Designing a nanobody against a MazG domain

How does a protein grip a surface where acidic side chains, which favor water or polar partners, sit beside small nonpolar ones, which favor burial? That is the problem posed by a largely helical site on the putative catalytic core domain-containing protein of the NTP pyrophosphohydrolase MazG family from Mycobacterium dioxanotrophicus. The binder is a nanobody, a single antibody domain whose framework supports the loops CDR1, CDR2 and CDR3. All structures and binding effects described here are computed, and none has been measured.

Target sequence: MDQENTMKDWEQPYTDAANEILREAESARAKFAPFNSSHEGYAVIAEELDELWDDVKGNDVPHAIEEAVQVGAMALRFIADMRAKYGRLSDGALARIAREAEADR

Starting nanobody: DVQLVESGGGLVQPGGSLRLSCAASESNISLYYWAWYRQGPGEQRELVAVIMRSGGTIYADSVKGRFTISRDNAKNMVYLLMSNLRPEDTAVYYCNRLNGQPWGQGTQVTVSS

In silico complex, binder last:
Amino acid sequence: MDQENTMKDWEQPYTDAANEILREAESARAKFAPFNSSHEGYAVIAEELDELWDDVKGNDVPHAIEEAVQVGAMALRFIADMRAKYGRLSDGALARIAREAEADR
Amino acid sequence: DVQLVESGGGLVQPGGSLRLSCAASESNISLYYWAWYRQGPGEQRELVAVIMRSGGTIYADSVKGRFTISRDNAKNMVYLLMSNLRPEDTAVYYCNRLNGQPWGQGTQVTVSS
């Protein structure tokens, strides 16, 4: 049996979920500015997780799935936005030196 | 539509305190996370503090231990108590639901000797 074909058969539900998460993350980026800090990103993920728990407590599996997509989408945004912000800081050696000098004052 | 009115800013000396207030038109503020943000001259708006539905709080490192976010659900008010203020806290302060729009006018806080 083709190993590649076997993986594709069970991978499809995972691929579909990943695509939903990506589409939702892209929709959110169209509406909202990138996360400005890890604290902001964490808070947004936490709020979606609270909403997921509300659905789980109520045995509302269809809405719980929708909220899980939101949690994943906000996590995806966190990764992308913090890497972009961190990369700018890593590329800004002068900015790092300035911050360190300010902190020593 | 949510309308937001920030107030309580002003000029204060280093080490001083201010209490900011946020009047929200939202009928039940306890359903959402609420946050204070600030924007200094030439800077991007940054998160300062969050109050969660549970009443738990999250603070930016720069203000932890000095600022306290709180709310009064009955009055639909969110507050930011700022203590031991420093010149670097100078900014326009905004409140909003976490990830919310639109923004209010903000309230100016100026800390100078």
């Amino acid at each position: 049996m083709d190993q590649e074909n076997t993986m594709k058969d069970w991978e499809q539900p995972y691929t579909d979920a990943a695509n939903e998460i990506l589409r939702e993350a892209e929709s959110a980026r169209a509406k909202f500015a990138p996360f400005n800090s890890s604290h902001e990103g964490y808070a947004v993920i936490a709020e979606e997780l609270d909403e997921l728990w509300d659905d789980v407590k109520g045995n509302d599996v269809p809405h719980a799935i929708e909220e899980a997509v939101q949690v994943g989408a906000m996590a995806l945004r966190f990764i992308a936005d913090m890497r972009a912000k961190y990369g700018r800081l890593s590329d800004g050696a002068l900015a790092r030196i300035a911050r360190e000098a300010e902190a020593d004052r | 539509d949510v309308q937001l009115v920030e107030s309580g800013g002003g000029l204060v000396q280093p080490g001083g305190s201010l209490r900011l207030s946020c009047a929200a038109s939202e009928s039940n503020i306890s359903l959402y996370y609420w946050a204070w943000y600030r924007q200094g001259p030439g800077e991007q708006r940054e998160l300062v503090a969050v109050i969660m539905r549970s009443g738990g709080t999250i603070y930016a490192d720069s203000v932890k231990g000095r600022f306290t976010i709180s709310r009064d659900n009955a009055k639909n008010m969110v507050y930011l108590l700022m203590s031991n203020l420093r010149p670097e806290d100078t900014a326009v302060y905004y409140c909003n639901r976490l990830n919310g729009q639109p923004w209010g006018q903000g309230t100016q806080v100026t800390v100078s000797s």

Residues are numbered sequentially along each chain, not by an antibody scheme. Every mutation is in the binder. Each variant is made from and compared with the reference, the best design so far, which at first is the starting nanobody.

Problem: What happens when N99F puts an aromatic ring into CDR3?

Solution: The predicted effect is strongly negative. The original N99 rests against target F32 and V44, whereas the variant cannot be placed reliably on the target. Those nonpolar neighbors might seem to invite phenylalanine, but its rigid ring may be too bulky for the space.

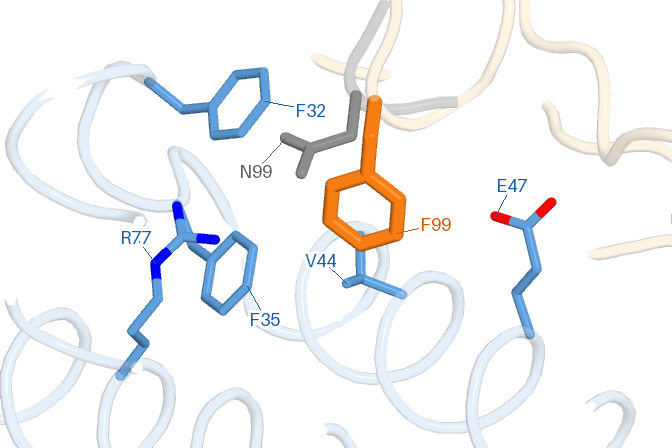
N99F laid onto the earlier pose near target F32, V44 and R77, with the old side chain gray, the new one orange and target residues blue. Each close-up shows one of several predicted models, with close polar atoms joined by dashes; the text goes by what most predictions agree on, which may be fewer bonds.

Problem: How does the design fare with Y33E in CDR1 and L98A in CDR3 together?

Solution: It is expected to be a much weaker binder, and its pose becomes uncertain. Binder Y33 lies along target A46, E47 and D50, hydrogen bonding to D50 and the A46 backbone, while its own backbone bonds to E47. Binder L98 covers target A43 and V44. Placing glutamate among acids and shortening the leucine could each be costly, but their effects cannot be separated.

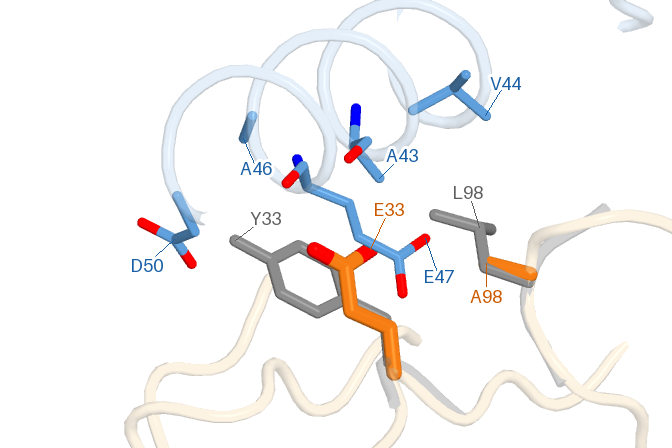
Y33E and L98A laid onto the earlier pose, with target A43, V44, A46, E47 and D50.

Problem: What does an uncharged replacement, Y33V, do on its own?

Solution: This mutation is predicted to impair binding severely, leaving no dependable pose. Valine is short and has no hydroxyl, so it probably can neither span target A46, E47 and D50 nor replace the tyrosine's side-chain hydrogen bonding.

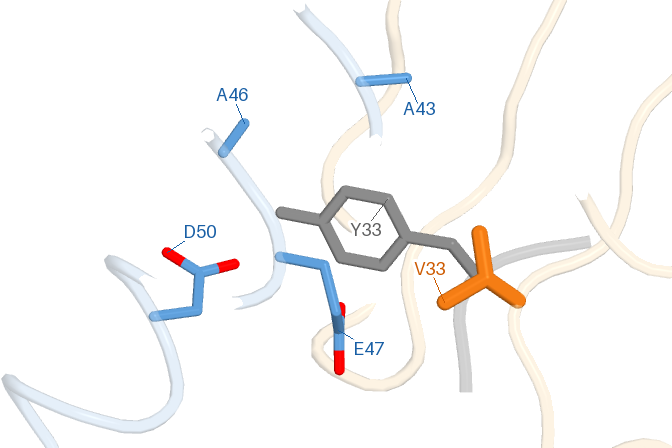
Y33V beside target A43, A46, E47 and D50.

Problem: What follows from pairing Y32W in CDR1 with I58V in CDR2?

Solution: The pair underperforms badly in silico. In the reference, binder Y32 only grazes target E47, while binder I58 sits against target H39, Y42 and A43. The variant has no well-defined placement. The larger tryptophan may disturb CDR1, or the smaller valine may leave a gap, and this pair does not tell us which.

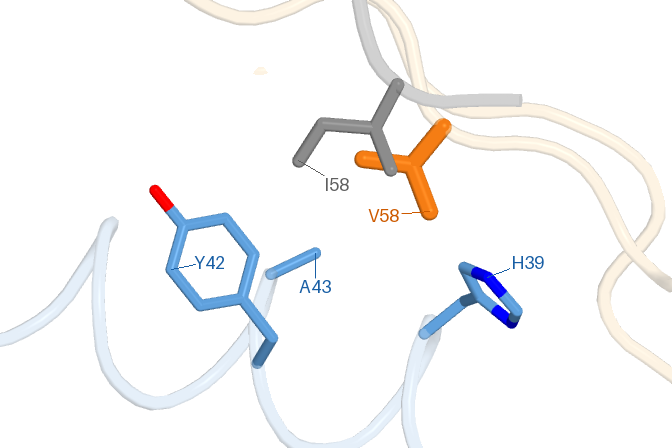
I58V with target H39, Y42 and A43.

Problem: How does a polar ring, introduced by Y33H, compare with tyrosine?

Solution: It is expected to hurt greatly, and the modelled complex becomes unreliable. Histidine can form hydrogen bonds, but its shorter reach probably cannot reproduce the tyrosine's arrangement against target A46 and D50.

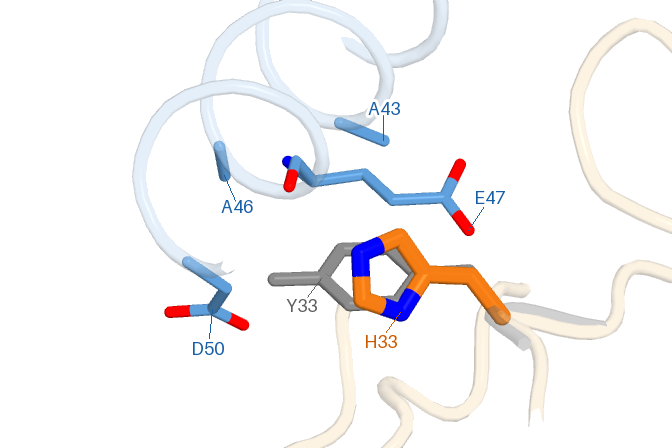
Y33H laid onto the earlier pose, near target A43, A46, E47 and D50.

Problem: And what of Y33F, which keeps the ring and removes only the hydroxyl?

Solution: The predicted effect is negative, though milder than for the other replacements so far. Again the pose is uncertain. Phenylalanine could in principle still cover target A46, E47 and D50, so the result suggests that the ring's packing and the hydroxyl's hydrogen bonding both contribute.

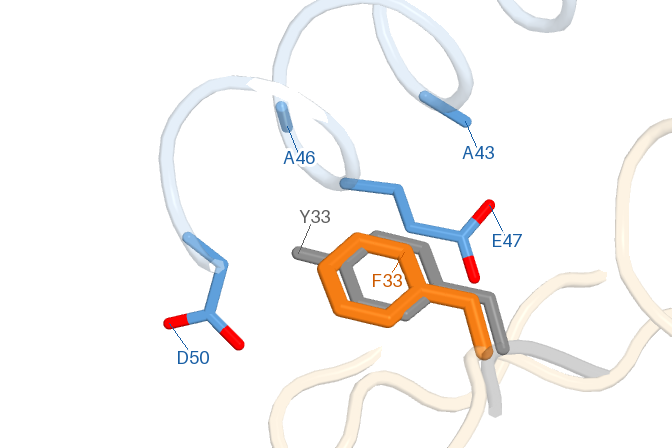
Y33F next to target A43, A46, E47 and D50.

Problem: What is the effect of making a CDR2 side chain polar with I58Q?

Solution: A far weaker binder is expected, with no trustworthy pose. Isoleucine offers a branched hydrocarbon surface to target H39, Y42 and A43. Glutamine probably matches that shape poorly, and its amide may be shielded from water without finding a partner.

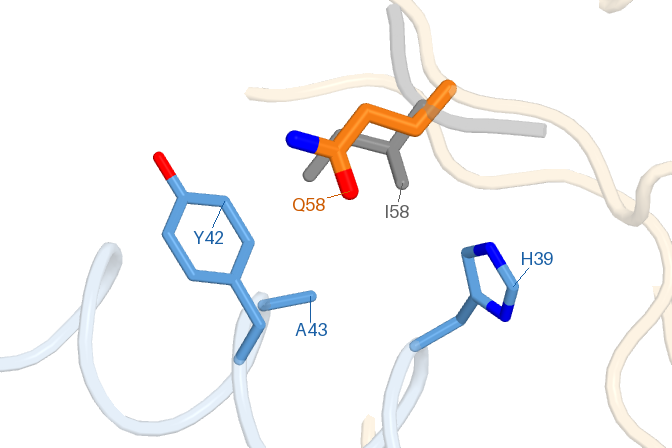
I58Q alongside target H39, Y42 and A43.

Problem: How do the CDR2 mutations V50L and R53Y perform together?

Solution: They are predicted to impair binding sharply, and the binder's placement is unresolved. In the reference, binder V50 meets target A43, while binder R53 leans on target D50 and forms a salt bridge with target D54. Tyrosine cannot supply that positive charge, and leucine may crowd the alanine. Either could account for the result.

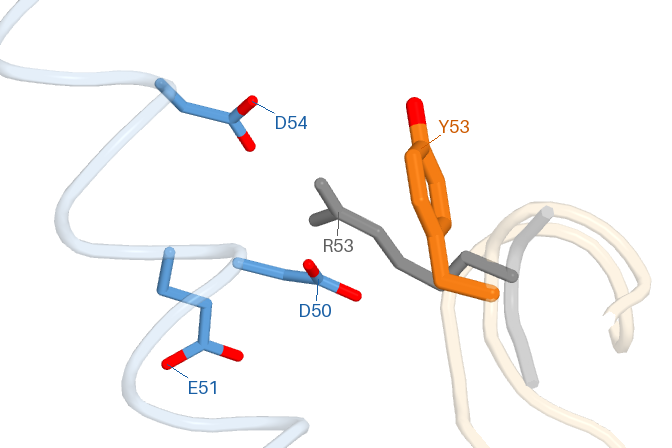
R53Y laid onto the earlier pose, near target D50, E51 and D54.

Problem: What comes of exchanging a CDR2 methionine for glutamine, M52Q?

Solution: The variant outperforms the reference in silico and takes its place. Binder M52 has no consistent contact with the target, and Q52 just brushes target A46. So light a touch hardly explains the gain, although a polar side chain may be more comfortable at the rim of the interface.

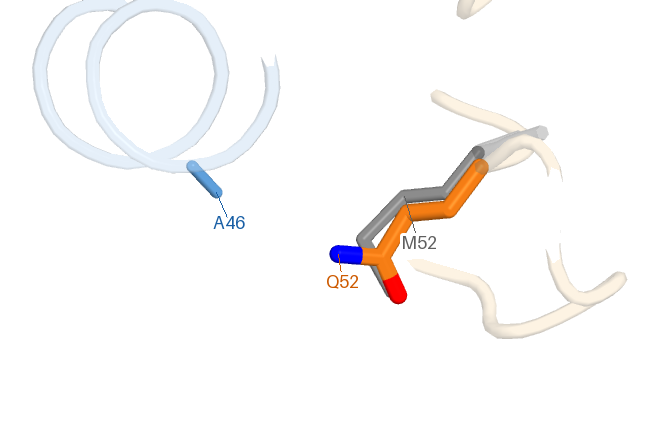
M52Q near target A46.

Problem: With Q52 carried forward, what do V50I in CDR2 and L98M in CDR3 do?

Solution: Their predicted effect is strongly negative, and no reliable pose emerges. Binder V50 and L98 both lie against target A43, with L98 also reaching target V44. Both replacements are nonpolar, so size or shape is the likelier difficulty, though neither mutation is tested alone.

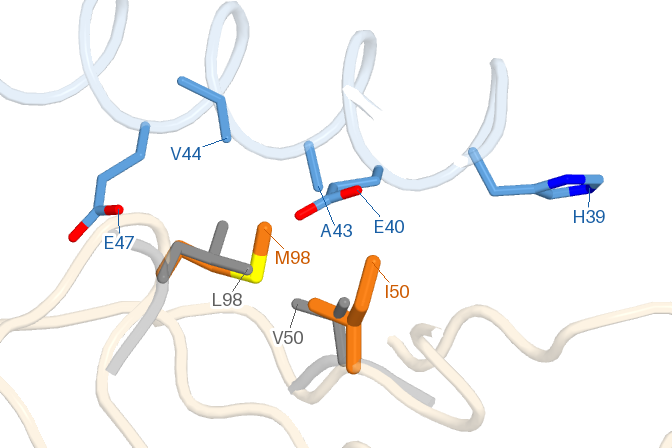
V50I and L98M with target H39, E40, A43, V44 and E47.

Problem: What happens when N99S shortens a polar side chain in CDR3?

Solution: Predicted binding is essentially unchanged, so the reference stays. Asparagine contacts target F32 and V44, while serine only skims V44. That lost contact costs so little suggests that asparagine contributes only modestly here.

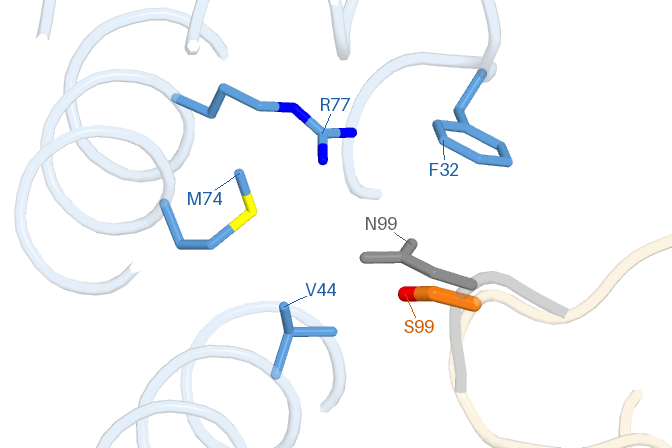
N99S among target F32, V44, M74 and R77.

Problem: How does I58L, which rearranges the same atoms, affect the design?

Solution: It is expected to hurt. Binder L58 still meets target H39 but loses the isoleucine's contacts with target Y42 and A43. Since the two side chains are similarly nonpolar, the position of the branch appears to matter.

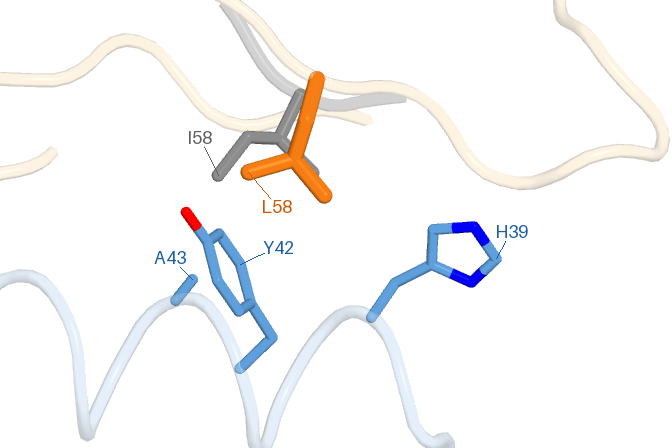
I58L beside target H39, Y42 and A43.

Problem: What does Y33F do now that the reference contains Q52?

Solution: It underperforms by a wide margin in silico, again without a settled pose. The tyrosine's hydrogen bonds to target D50 and the A46 backbone are present in this reference too, and removing the hydroxyl appears costly in both backgrounds.

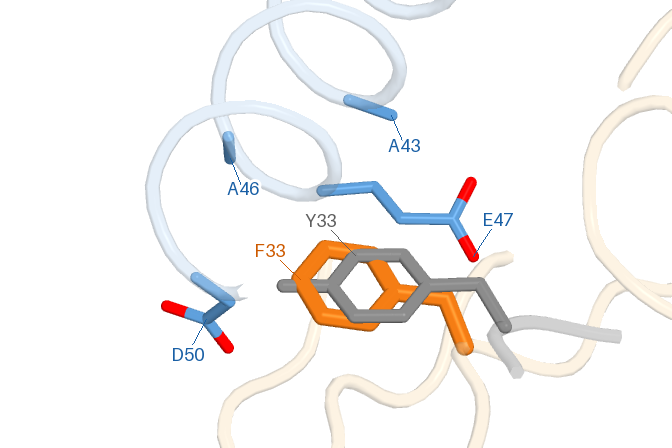
Y33F shown with target A43, A46, E47 and D50.

Problem: What results from lengthening the CDR3 amide by one carbon with N99Q?

Solution: The variant is expected to be a stronger binder and becomes the reference. Binder Q99 keeps the contacts with target F32 and V44 and adds a hydrogen bond to target R77. The extra carbon probably brings the amide within reach of the arginine, while the chain stays slimmer and more flexible than phenylalanine.

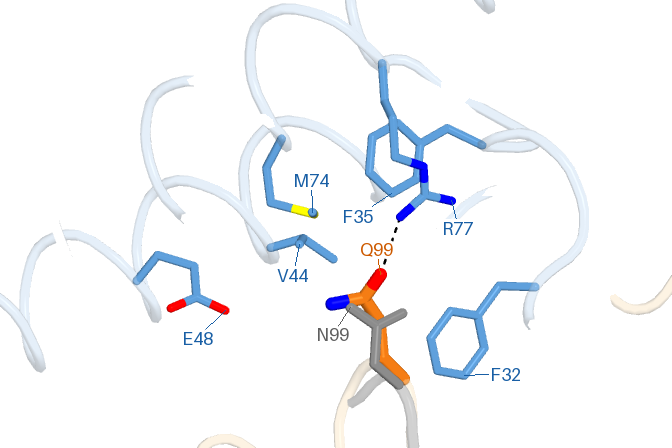
N99Q surrounded by target F32, F35, V44, E48, M74 and R77.

Problem: With Q52 and Q99 in place, how does V50P in CDR2 fare?

Solution: It is predicted to impair binding heavily. Proline still touches target A43, but binder I58 loses its contact with that residue, and binder Y37 loses a hydrogen bond to target E40. A new bond from the backbone of binder R45 to target N36 does not appear to compensate. Proline constrains the backbone and lacks an amide hydrogen, so it may distort the strand and shift the interface.

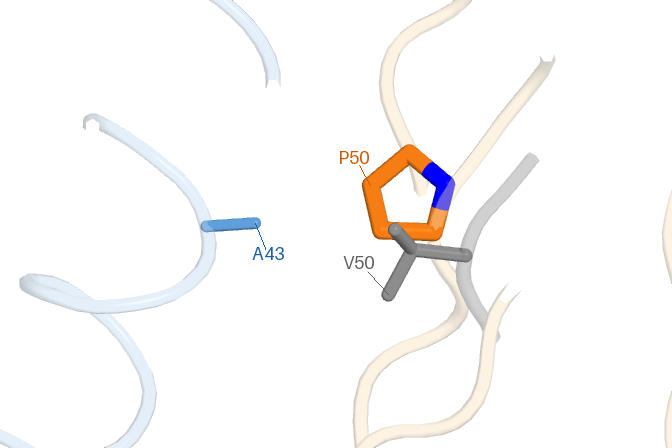
V50P next to target A43.

Problem: What happens when Q99G removes a CDR3 side chain altogether?

Solution: The predicted effect is large and negative. Glycine makes no lasting target contact, giving up both the packing against target F32 and V44 and the hydrogen bond to target R77. It may also make the loop more mobile, which could help explain why serine is tolerated against asparagine while glycine falls so far behind glutamine.

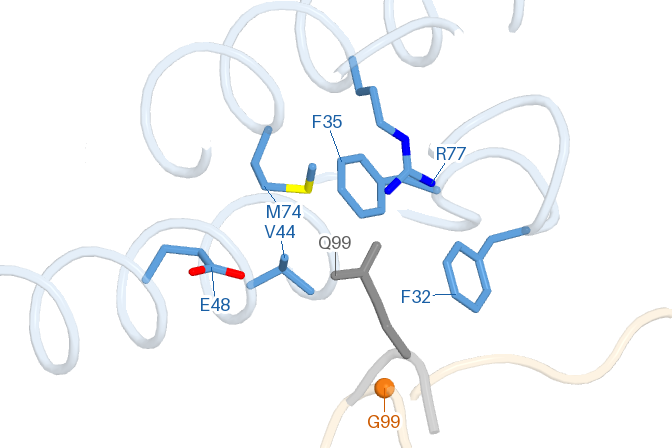
Q99G with target F32, F35, V44, E48, M74 and R77.

Problem: How does CDR3 respond to Q99S combined with Q101G?

Solution: The combination is expected to hurt substantially. Binder S99 only lightly touches target F32 and V44 and lacks the bond to target R77. Binder G101 gives up the glutamine's contact with target F32 and its hydrogen bond to the target K31 backbone. Elsewhere, binder L98 gains contact with target E47, but binder Y37 loses its bond to target E40. The loop probably loses its grip around F32, though each mutation's share is unknown.

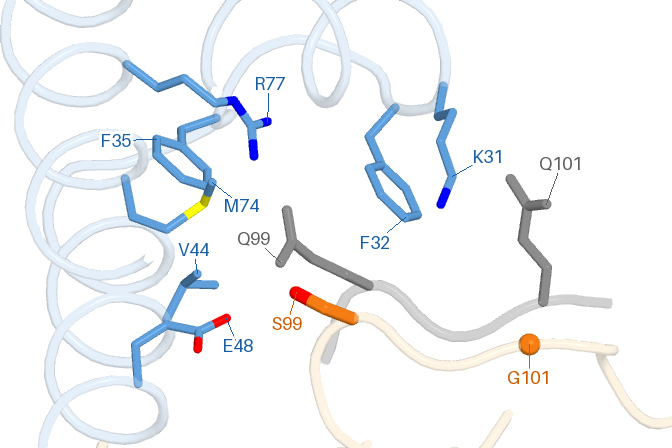
Q99S and Q101G near target K31, F32, V44 and R77.

Problem: What do G100F and Q101N do together in CDR3?

Solution: They are predicted to improve binding, and both enter the reference. Binder G100 has no regular target contact, whereas F100 grazes target F32. Binder N101 stays against F32 but loses the glutamine's hydrogen bond to the target K31 backbone. These contacts do not clearly explain the gain. Replacing glycine might steady the loop, but neither mutation can be credited alone.

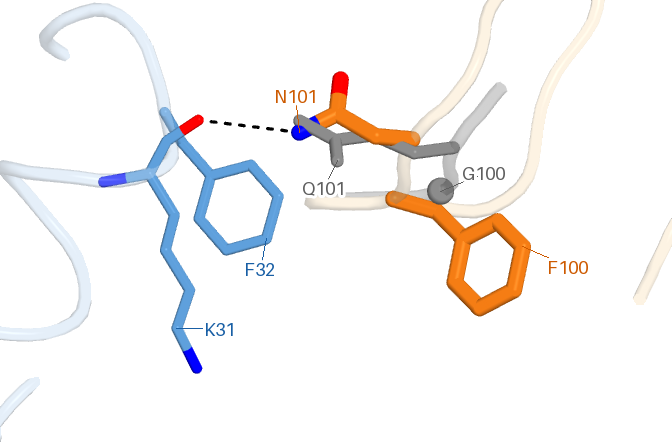
G100F and Q101N with target K31 and F32.

The best design overall carries M52Q, N99Q, G100F and Q101N. It is expected to be a much stronger binder than the starting nanobody, and its interface is modelled with confidence.

Final nanobody: DVQLVESGGGLVQPGGSLRLSCAASESNISLYYWAWYRQGPGEQRELVAVIQRSGGTIYADSVKGRFTISRDNAKNMVYLLMSNLRPEDTAVYYCNRLQFNPWGQGTQVTVSS

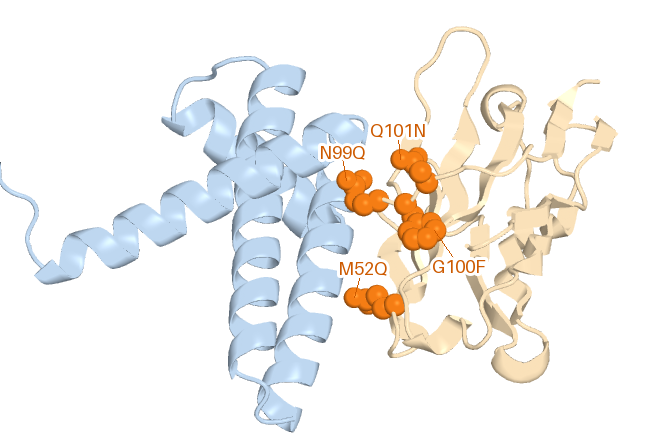
The whole final complex, with the target pale blue, the binder pale orange and side chains that differ from the start as orange spheres.

What, then, does this target want? The predictions favor tyrosine at binder position 33, with ring and hydroxyl both available to the patch around target A46, E47 and D50. They favor isoleucine at binder 58 against target H39, Y42 and A43, and glutamine at binder 99, lying along target F32 and V44 and reaching R77. Glutamine at binder 52 and the F100 and N101 pair are also favored, for less clear reasons.

The favored design keeps binder V50 and L98 over target A43 and V44, and binder R53 in salt bridges with target D50 and D54, although L98 and R53 are only ever mutated in pairs. The binder's framework contributes too, through residues left untested: Y37 bonds to target E40, Q44 bonds to target N36, and L47 rests on target H39 and E40.

The predictions argue against the tested replacements of binder Y33 and I58, even conservative ones, against proline at binder 50, and against phenylalanine or glycine at binder 99. They favor closely fitted nonpolar side chains over the middle of the site, with polar groups long enough to reach the charged residues around it.